The target is a DUF3168 domain-containing protein from Cohaesibacter, and the binder is a 94-residue minibinder. No laboratory test stands behind what follows: the structures and the effects on binding are all model predictions.

Target sequence: MTSLSSGALEQAILSSFKSDSALITLLGGVRLYDEPKRNAQFPYLTLTTSYSRDWSTGTETGEEHRIIITIWTAADDRSRQQDILARLRALLDAFEPDMTDHALINLLIERIELRPDRKNHLLQGIMQLRAVTERISN
Starting binder sequence: MGRRFESSFEGFSIAIEENDEENTITFEISYEDGPSLRLVVDEGDDIAEELEFAFSYAIDVLEDELKKDPDNEELREELEEFRREFERLRREFQ

Computed backbone of the complex, before any changes:
């Protein structure tokens, strides 16, 4: 049993995002990172798994993940936030990953938050996901 | 208008709350099986503009949910009721 499937899931999500020309156009390039970047051009997107925990049943080994996607834009660029978030909703609704040792059982968008950061002159669009994965036996 | 407004109908939930300690207003909108939306704004901002943005965004999200089940007449009626409630709230903030 692997102790965490979060890496496989993160890579599957990122691969889906990188392959979508509409999203890449909205971002102005392949600006997908695992942490905020000091000199990155807006807009850009970060994706992290905030935690994973055991979600096993009596017959299946599984994990539950909370994934945070943050879209970073200039403070006054709300239409860009809305367009990117809408595209992400579409991509995640259609998301069917092909992970080697894991199956995605469920992926839900639990929460979307728009949070201004006036001190740093930026706007964060924050999308919280809940994902359940199971290990593929055999 | 009050320190907190709540409205619930047909699986929709709308909450608007003032936080006097932080001088902010929080807009929360959710649909039973869809994502919740939360927007925090400073009270010194253009409240009407922020309200319009928040409700327009929520409508977009709910319309996306309807596209997943376009023959769902119940969801369609719920969306129309949400639109009417939004228009009522808009008038109260003018």
């Amino acid at each position: 049993m692997t102790s965490l499937s979060s890496g496989a899931l993160e890579q599957a999500i990122l691969s889906s995002f990188k392959s979508d020309s509409a999203l890449i156009t909205l971002l102005g390039g392949v600006r997908l990172y695992d942490e905020p970047k000091r000199n990155a051009q807006f807009p850009y997107l970060t994706l992290t798994t905030s935690y994973s925990r055991d979600w096993s049943t009596g017959t299946e080994t599984g994990e539950e993940h909370r994934i945070i996607i943050t879209i970073w834009t200039a403070a006054d660029d709300r239409s860009r936030q809305q367009d990117i978030l809408a595209r992400l909703r579409a991509l995640l609704d259609a998301f069917e990953p092909d992970m080697t040792d894991h199956a995605l059982i469920n992926l839900l968008i639990e929460r979307i938050e728009l949070r201004p950061d006036r001190k740093n002159h930026l706007l964060q669009g924050i999308m919280q996901l809940r994902a359940v994965t199971e290990r593929i036996s055999n | 208008m009050g320190r907190r407004f709540e409205s619930s109908f047909e699986g929709f939930s709308i909450a608007i709350e003032e936080n006097d300690e932080e001088n902010t207003i929080t807009f929360e909108i959710s649909y039973e099986d869809g994502p919740s939306l939360r927007l925090v704004v400073d009270e010194g901002d253009d409240i009407a503009e922020e309200l319009e943005f928040a409700f327009s965004y929520a409508i977009d999200v709910l319309e996306d949910e309807l596209k997943k089940d376009p023959d769902n007449e119940e969801l369609r009626e719920e969306l129309e009721e949400f639109r009417r409630e939004f228009e009522r709230l808009r008038r109260e903030f003018q």

The starting design sits on the target in two parts. Its fourth strand, around positions 35 to 42, runs alongside the target strand that holds I109 to L114 and shares backbone hydrogen bonds with it. Its first helix, from about position 50 to 68, lies over target helix residues R78, Q82, L85, R89 and D93. The surface it meets is mixed: greasy at I109, I112 and L114, and positively charged at R78, R89 and R118. Binder residues E50, D64 and D42 each place a negative charge by one of those arginines. This is the first working design.

## Round 1: positions 35, 37 and 61

The mutations are P to K at position 35, L to A at position 37 and V to I at position 61. In the working design, P35 packs against target I109, L37 against I112, and V61, on the helix, against R89.

Together they are predicted to bind worse, so the working design stays. The model offers no trustworthy placement for this variant, so its new contacts cannot be described. One plausible reason is that alanine is smaller than leucine and offers I112 less greasy surface.

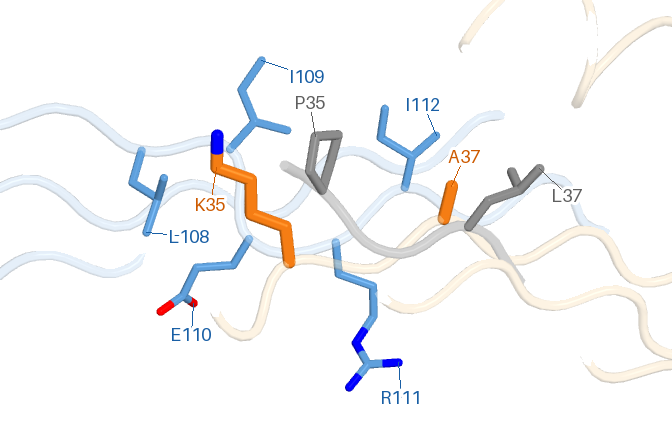
P35K and L37A beside target residues I109 and I112, with the old side chains in gray, the new ones in orange and the target in blue. These views use one predicted model apiece and draw its polar contacts as dashes; some don't hold up in repeat predictions, and the text doesn't count them.

## Round 2: positions 23 and 57

Here N becomes G at position 23 and Y becomes F at position 57. N23 has no lasting contact with the target. Y57 sits mid-helix, packed against target Q82, L85 and I112.

The pair is a far better predicted binder and becomes the working design. F57 keeps all three contacts and adds L114, while the neighboring F53 now also packs on Q82. Losing tyrosine's polar hydroxyl probably suits this greasy pocket, though N23G came along and its share is unknown.

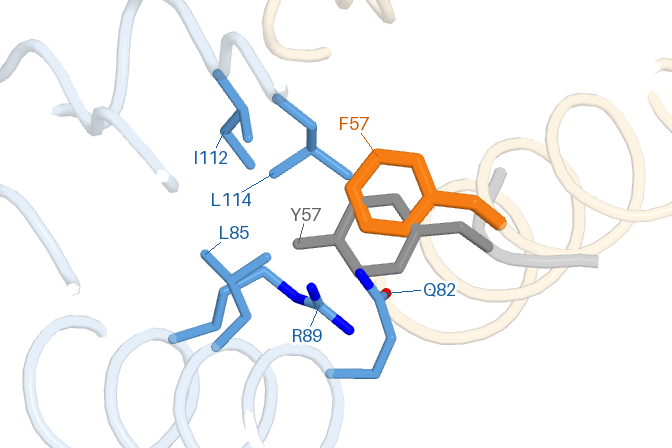
Y57F among target residues Q82, L85, I112 and L114.

## Round 3: positions 39, 57 and 64

Three mutations arrive: L to Y at position 39, F back to Y at position 57, and D to R at position 64. L39 packs on target L114, F57 fills the pocket just described, and D64 forms a salt bridge with R89.

The combination is predicted to be severely damaging and is dropped. No reliable pose is available to show what replaced the old contacts. A likely contributor is charge: arginine at position 64 would set positive against positive at R89.

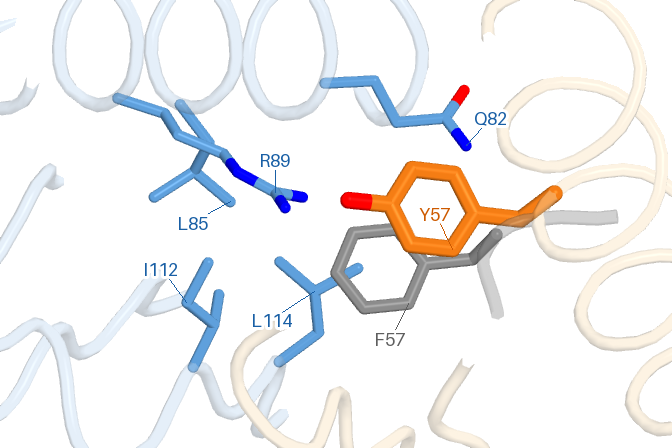
F57Y among target residues Q82, L85, I112 and L114.

## Round 4: positions 35, 50 and 61

The mutations are P to Y at position 35, E to A at position 50 and V to P at position 61. P35 packs on target I109, E50 pairs with R78 in a salt bridge, and V61 packs on R89.

This variant is predicted to bind worse, and the working design is kept. Y35 moves its packing to E110 and I112, P61 still packs on R89, and A50 only grazes Q82. D64 also loses its salt bridge with R89, despite some new contacts elsewhere. Alanine has no charge to offer R78, which may be part of the cost.

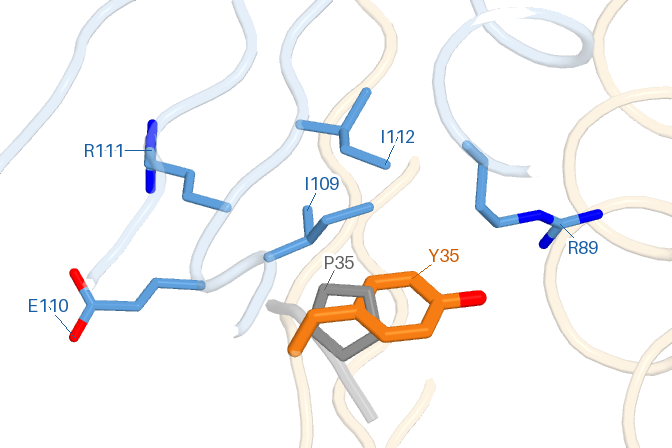
P35Y beside target residues I109, E110 and I112.

## Round 5: positions 22, 53 and 61

Now E becomes S at position 22, F becomes L at position 53 and V becomes M at position 61. E22, in a loop, is just within reach of target R118. F53 packs on R78 and Q82, and V61 on R89.

The prediction is much worse, so nothing is carried forward. With no dependable pose, the contacts cannot say which of the three mutations matters.

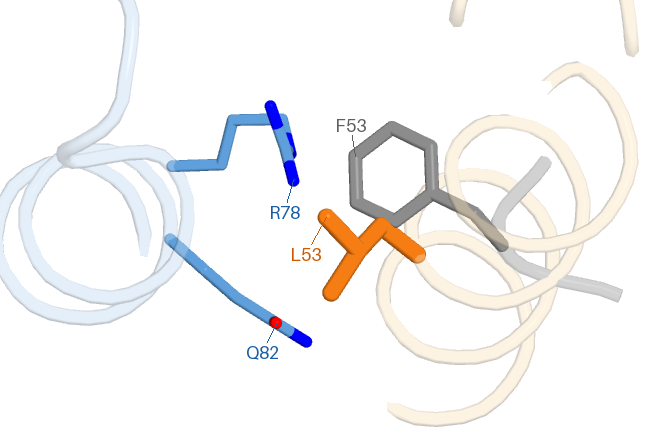
F53L beside target residues R78 and Q82.

## Round 6: positions 35, 42 and 57

The set is P to K at position 35, D to Y at position 42 and F to V at position 57. P35 packs on target I109, D42 lies loosely near P116 and R118, and F57 packs on Q82, L85, I112 and L114.

This is a far poorer predicted binder, and the working design stands. Its pose is too uncertain to read. Valine is smaller than phenylalanine and has no ring, so it probably fills the pocket less well.

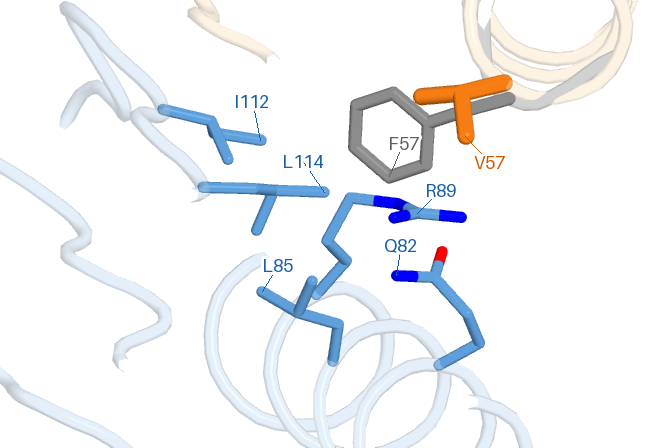
F57V near target residues Q82, L85, I112 and L114, with the variant laid onto the earlier design's pose.

## Round 7: positions 36 and 53

S becomes D at position 36 and F becomes I at position 53. S36 shares backbone hydrogen bonds with target E110 and I112. F53 packs on R78 and Q82.

The double mutant is predicted to bind worse and is set aside. D36 keeps the backbone bonds, while I53 loses the old packing and makes a backbone hydrogen bond to Q82. V40 also stops packing on R115. A negative charge at position 36, close to the negative E110, may be unwelcome.

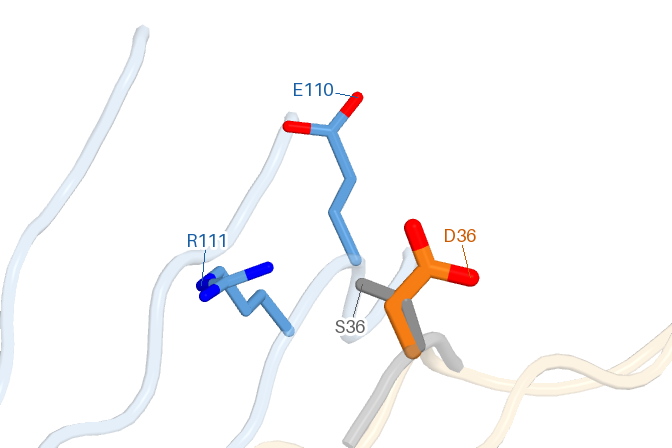
S36D beside target residues E110 and R111.

## Round 8: positions 40, 49 and 60

The mutations are V to I at position 40, E to K at position 49 and D to E at position 60. V40 shares backbone hydrogen bonds with target L114 and packs on R115 and P116. Neither E49 nor D60 holds a steady contact.

The set is predicted to be tolerated, with binding about the same, so the working design does not change. I40 repeats every contact of V40, K49 still touches nothing, and E60 lightly meets A86 and R89. So little change in the contacts fits so little change in the prediction.

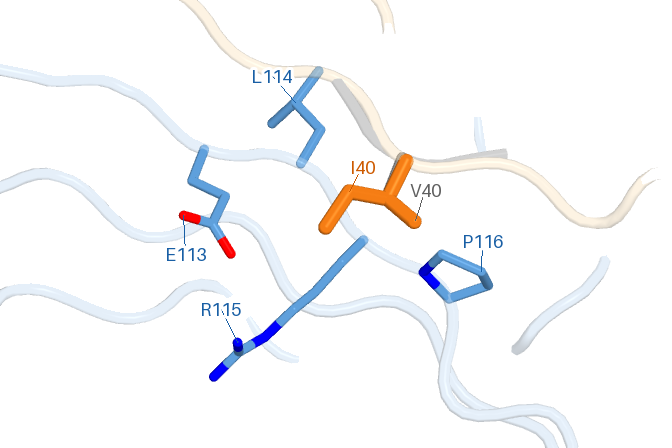
V40I beside target residues L114, R115 and P116.

## Round 9: positions 39, 57 and 64

L becomes Q at position 39, F becomes L at position 57 and D becomes Y at position 64. The old residues pack on target L114, fill the pocket around L85 and I112, and form the salt bridge with R89, respectively.

Predicted binding falls sharply, and the working design is retained. Again no pose can be trusted. Tyrosine carries no negative charge for R89, a probable loss, but the other two mutations may matter as much.

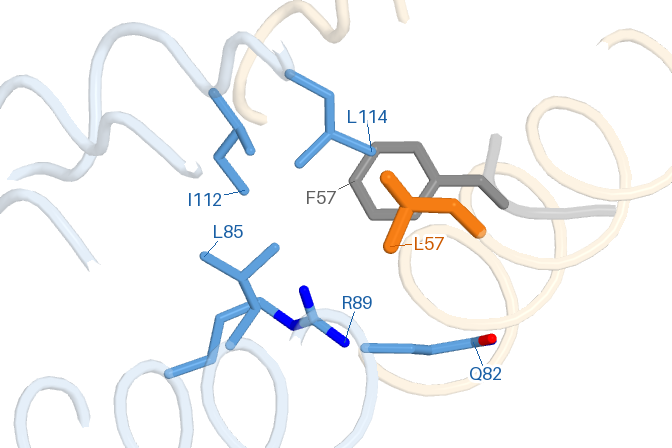
F57L among target residues Q82, L85, I112 and L114.

## Round 10: positions 42 and 57

D becomes L at position 42 and F becomes Y at position 57. D42 lies loosely by target P116 and R118, and F57 packs on Q82, L85, I112 and L114.

The pair is a poorer predicted binder and is not adopted. L42 actually packs on P116 and R118, but Y57 no longer reaches L114, and contacts from V40 to R115 and K68 to D93 disappear. Leucine also lacks the negative charge that suits R118, which may outweigh its extra packing.

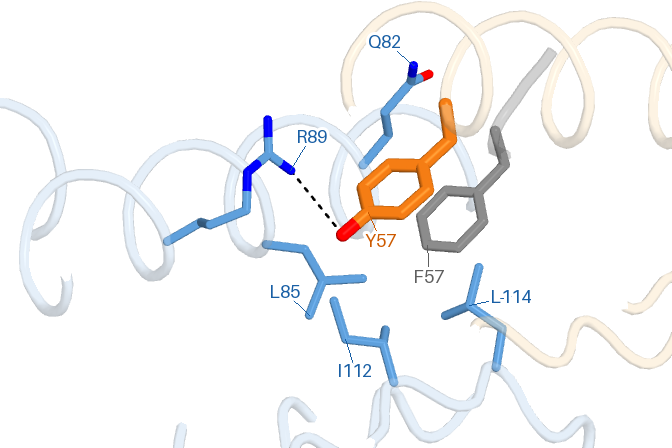
F57Y among target residues Q82, L85, I112 and L114.

## Round 11: positions 40, 50 and 54

The mutations are V to I at position 40, E to D at position 50 and A to S at position 54. V40 bonds to target L114 through its backbone and packs on R115 and P116. E50 holds its salt bridge with R78, and A54 touches nothing steadily.

This trio is predicted to be advantageous and becomes the working design. I40 keeps the backbone bonds and the P116 packing but not R115, D50 keeps the salt bridge, and S54 is still without a contact. Elsewhere, E22 gains a backbone hydrogen bond to R118, D42 packs on P116, and D60 hydrogen-bonds to Q82. These gains may help, but no single mutation can claim them.

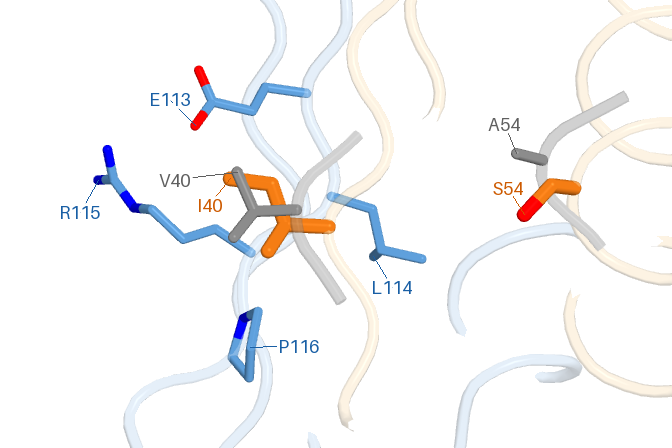
V40I and A54S, with target residues L114, R115 and P116.

## Round 12: positions 10, 19 and 53

E becomes K at position 10, N becomes D at position 19 and F becomes L at position 53. The first two have no steady target contact. F53 packs on target R78, Q82 and L114.

The result is a better predicted binder, and it takes over as the working design. L53 still packs on R78 and adds a backbone hydrogen bond to Q82. R78 also gains a backbone hydrogen bond from I40, packing from D50 and a hydrogen bond from S54, while D60 loses its bond to Q82 and V61 its packing on I112. The fuller set of contacts around R78 may explain the gain. Leucine at position 53 also appeared in the poor set of round 5, so its value seems to depend on its companions.

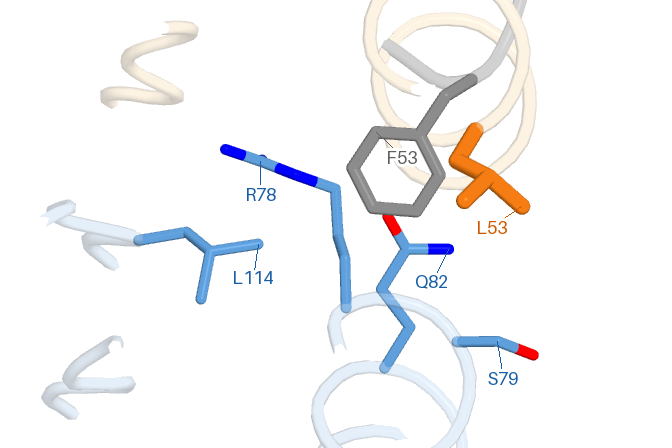
F53L beside target residues R78, Q82 and L114.

## Round 13: positions 36 and 54

S becomes M at position 36 and G at position 54. S36 shares backbone hydrogen bonds with target E110 and I112, and its side chain bonds to the backbone of E110. S54 hydrogen-bonds to R78.

Both changes together are predicted to be strongly damaging, so the working design holds. M36 keeps the backbone bonds and packs on R111, G54 touches nothing, and the whole binder shifts. I40 loses its bond to R78 and its packing on P116. Neither new side chain can replace serine's hydrogen bond, a likely part of the loss.

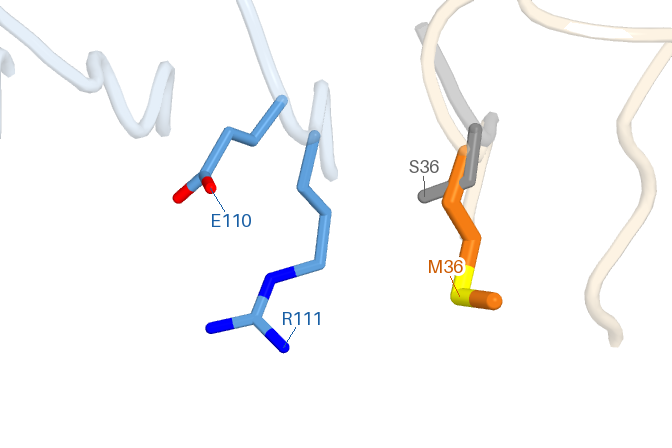
S36M beside target residues E110 and R111.

## Round 14: positions 1, 29 and 60

M becomes N at position 1, I becomes V at position 29 and D becomes E at position 60. Only D60 comes near the target, lightly touching R89.

Predicted binding is about the same, and the working design stays. E60 brushes A86 as well as R89, and the other two remain out of contact. D and E share the same charge and differ little in size, consistent with so small an effect.

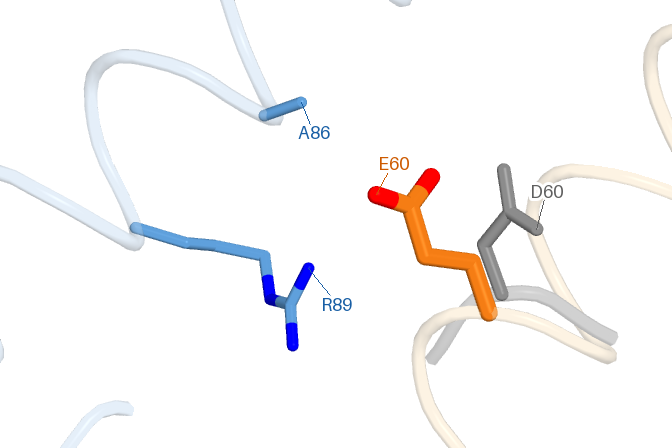
D60E beside target residues A86 and R89.

## Round 15: positions 20 and 46

D becomes E at position 20 and N at position 46. Both sit in loops, away from the target.

Even so, the variant is predicted to bind far worse and is rejected. Neither new residue makes a contact, and the only listed loss is D42's packing on R118. That is too little to explain so large a drop.

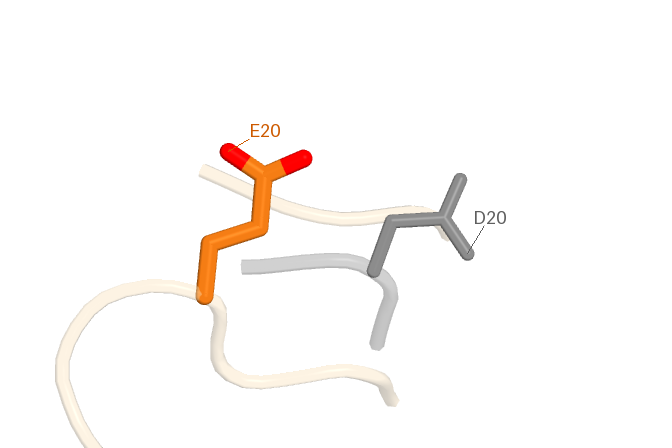
D20E, with the old binder laid onto the new pose and no target residue close enough to be drawn.

## Round 16: positions 9, 15 and 60

F becomes T at position 9, A becomes K at position 15 and D becomes E at position 60. F9 and A15 do not touch the target, and D60 only grazes R89.

This set is predicted to be highly damaging, and the working design survives. E60 lightly touches Q82, A86 and R89. S36 loses its side-chain bond to E110 and I40 its bond to R78, despite new contacts on P116. As D60E was tolerated in two earlier sets, suspicion falls on the others: trading a large greasy F9 for a small polar threonine may disturb the binder's own fold.

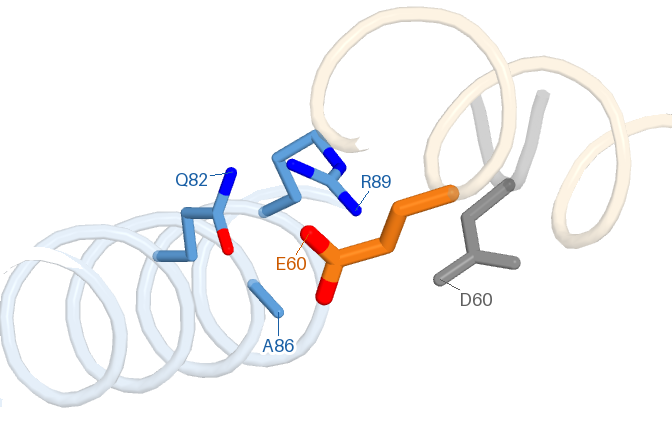
D60E beside target residues Q82, A86 and R89.

## Round 17: positions 25, 43 and 60

I becomes T at position 25, E becomes K at position 43 and D becomes E at position 60. The first two are clear of the target, and D60 again just meets R89.

The prediction is far worse, so the mutations are discarded. E60 gains a salt bridge with R78 and packs on Q82, yet the binder shifts, and both S36's side-chain bond to E110 and I40's bond to R78 are lost. Replacing greasy I25 with polar threonine may weaken the binder itself, though E43K is not ruled out.

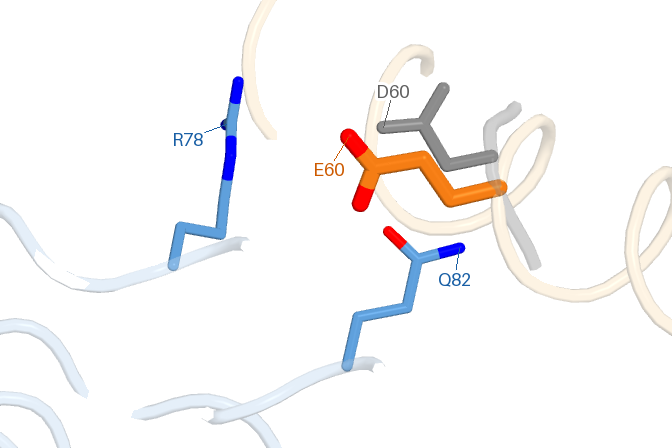
D60E beside target residues R78 and Q82, with the old binder laid onto the new pose.

## The final design

The best design is the one adopted in round 12, predicted to bind far better than the start. It carries N23G, Y57F, V40I, E50D, A54S, E10K, N19D and F53L.

Final binder sequence: MGRRFESSFKGFSIAIEEDDEEGTITFEISYEDGPSLRLIVDEGDDIAEDLELSFSFAIDVLEDELKKDPDNEELREELEEFRREFERLRREFQ

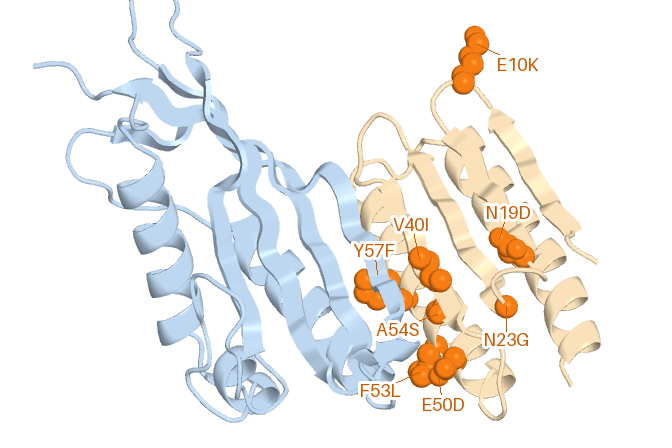
The whole final complex, with the target in pale blue, the binder in pale orange and the side chains that differ from the start as orange spheres.

## What this target wants from a binder

The predictions favor a strand that pairs with target residues 110 to 114 and a helix that covers R78 to R89. On the helix, position 57 wants a greasy aromatic side chain: phenylalanine is in the best design, while sets with tyrosine, leucine or valine in its place all did worse, always with other mutations present. Position 53 accepts phenylalanine or, in the right company, leucine. Positions 50 and 64 want a negative charge for R78 and R89, and serine at position 54 adds a hydrogen bond to R78.

On the strand, small polar serine suits position 36, valine or isoleucine suits position 40, and aspartate suits position 42, near R118. Leucine at positions 37 and 39 and proline at position 35 are best kept, though their replacements were never tested alone. The same caution applies to V61.

What to avoid is positive charge facing the arginines, lost charge at positions 50 and 64, and polar or undersized side chains in the greasy pocket. Residues far from the target also deserve care: several sets that changed them were predicted to be very damaging, and the contacts alone do not show why.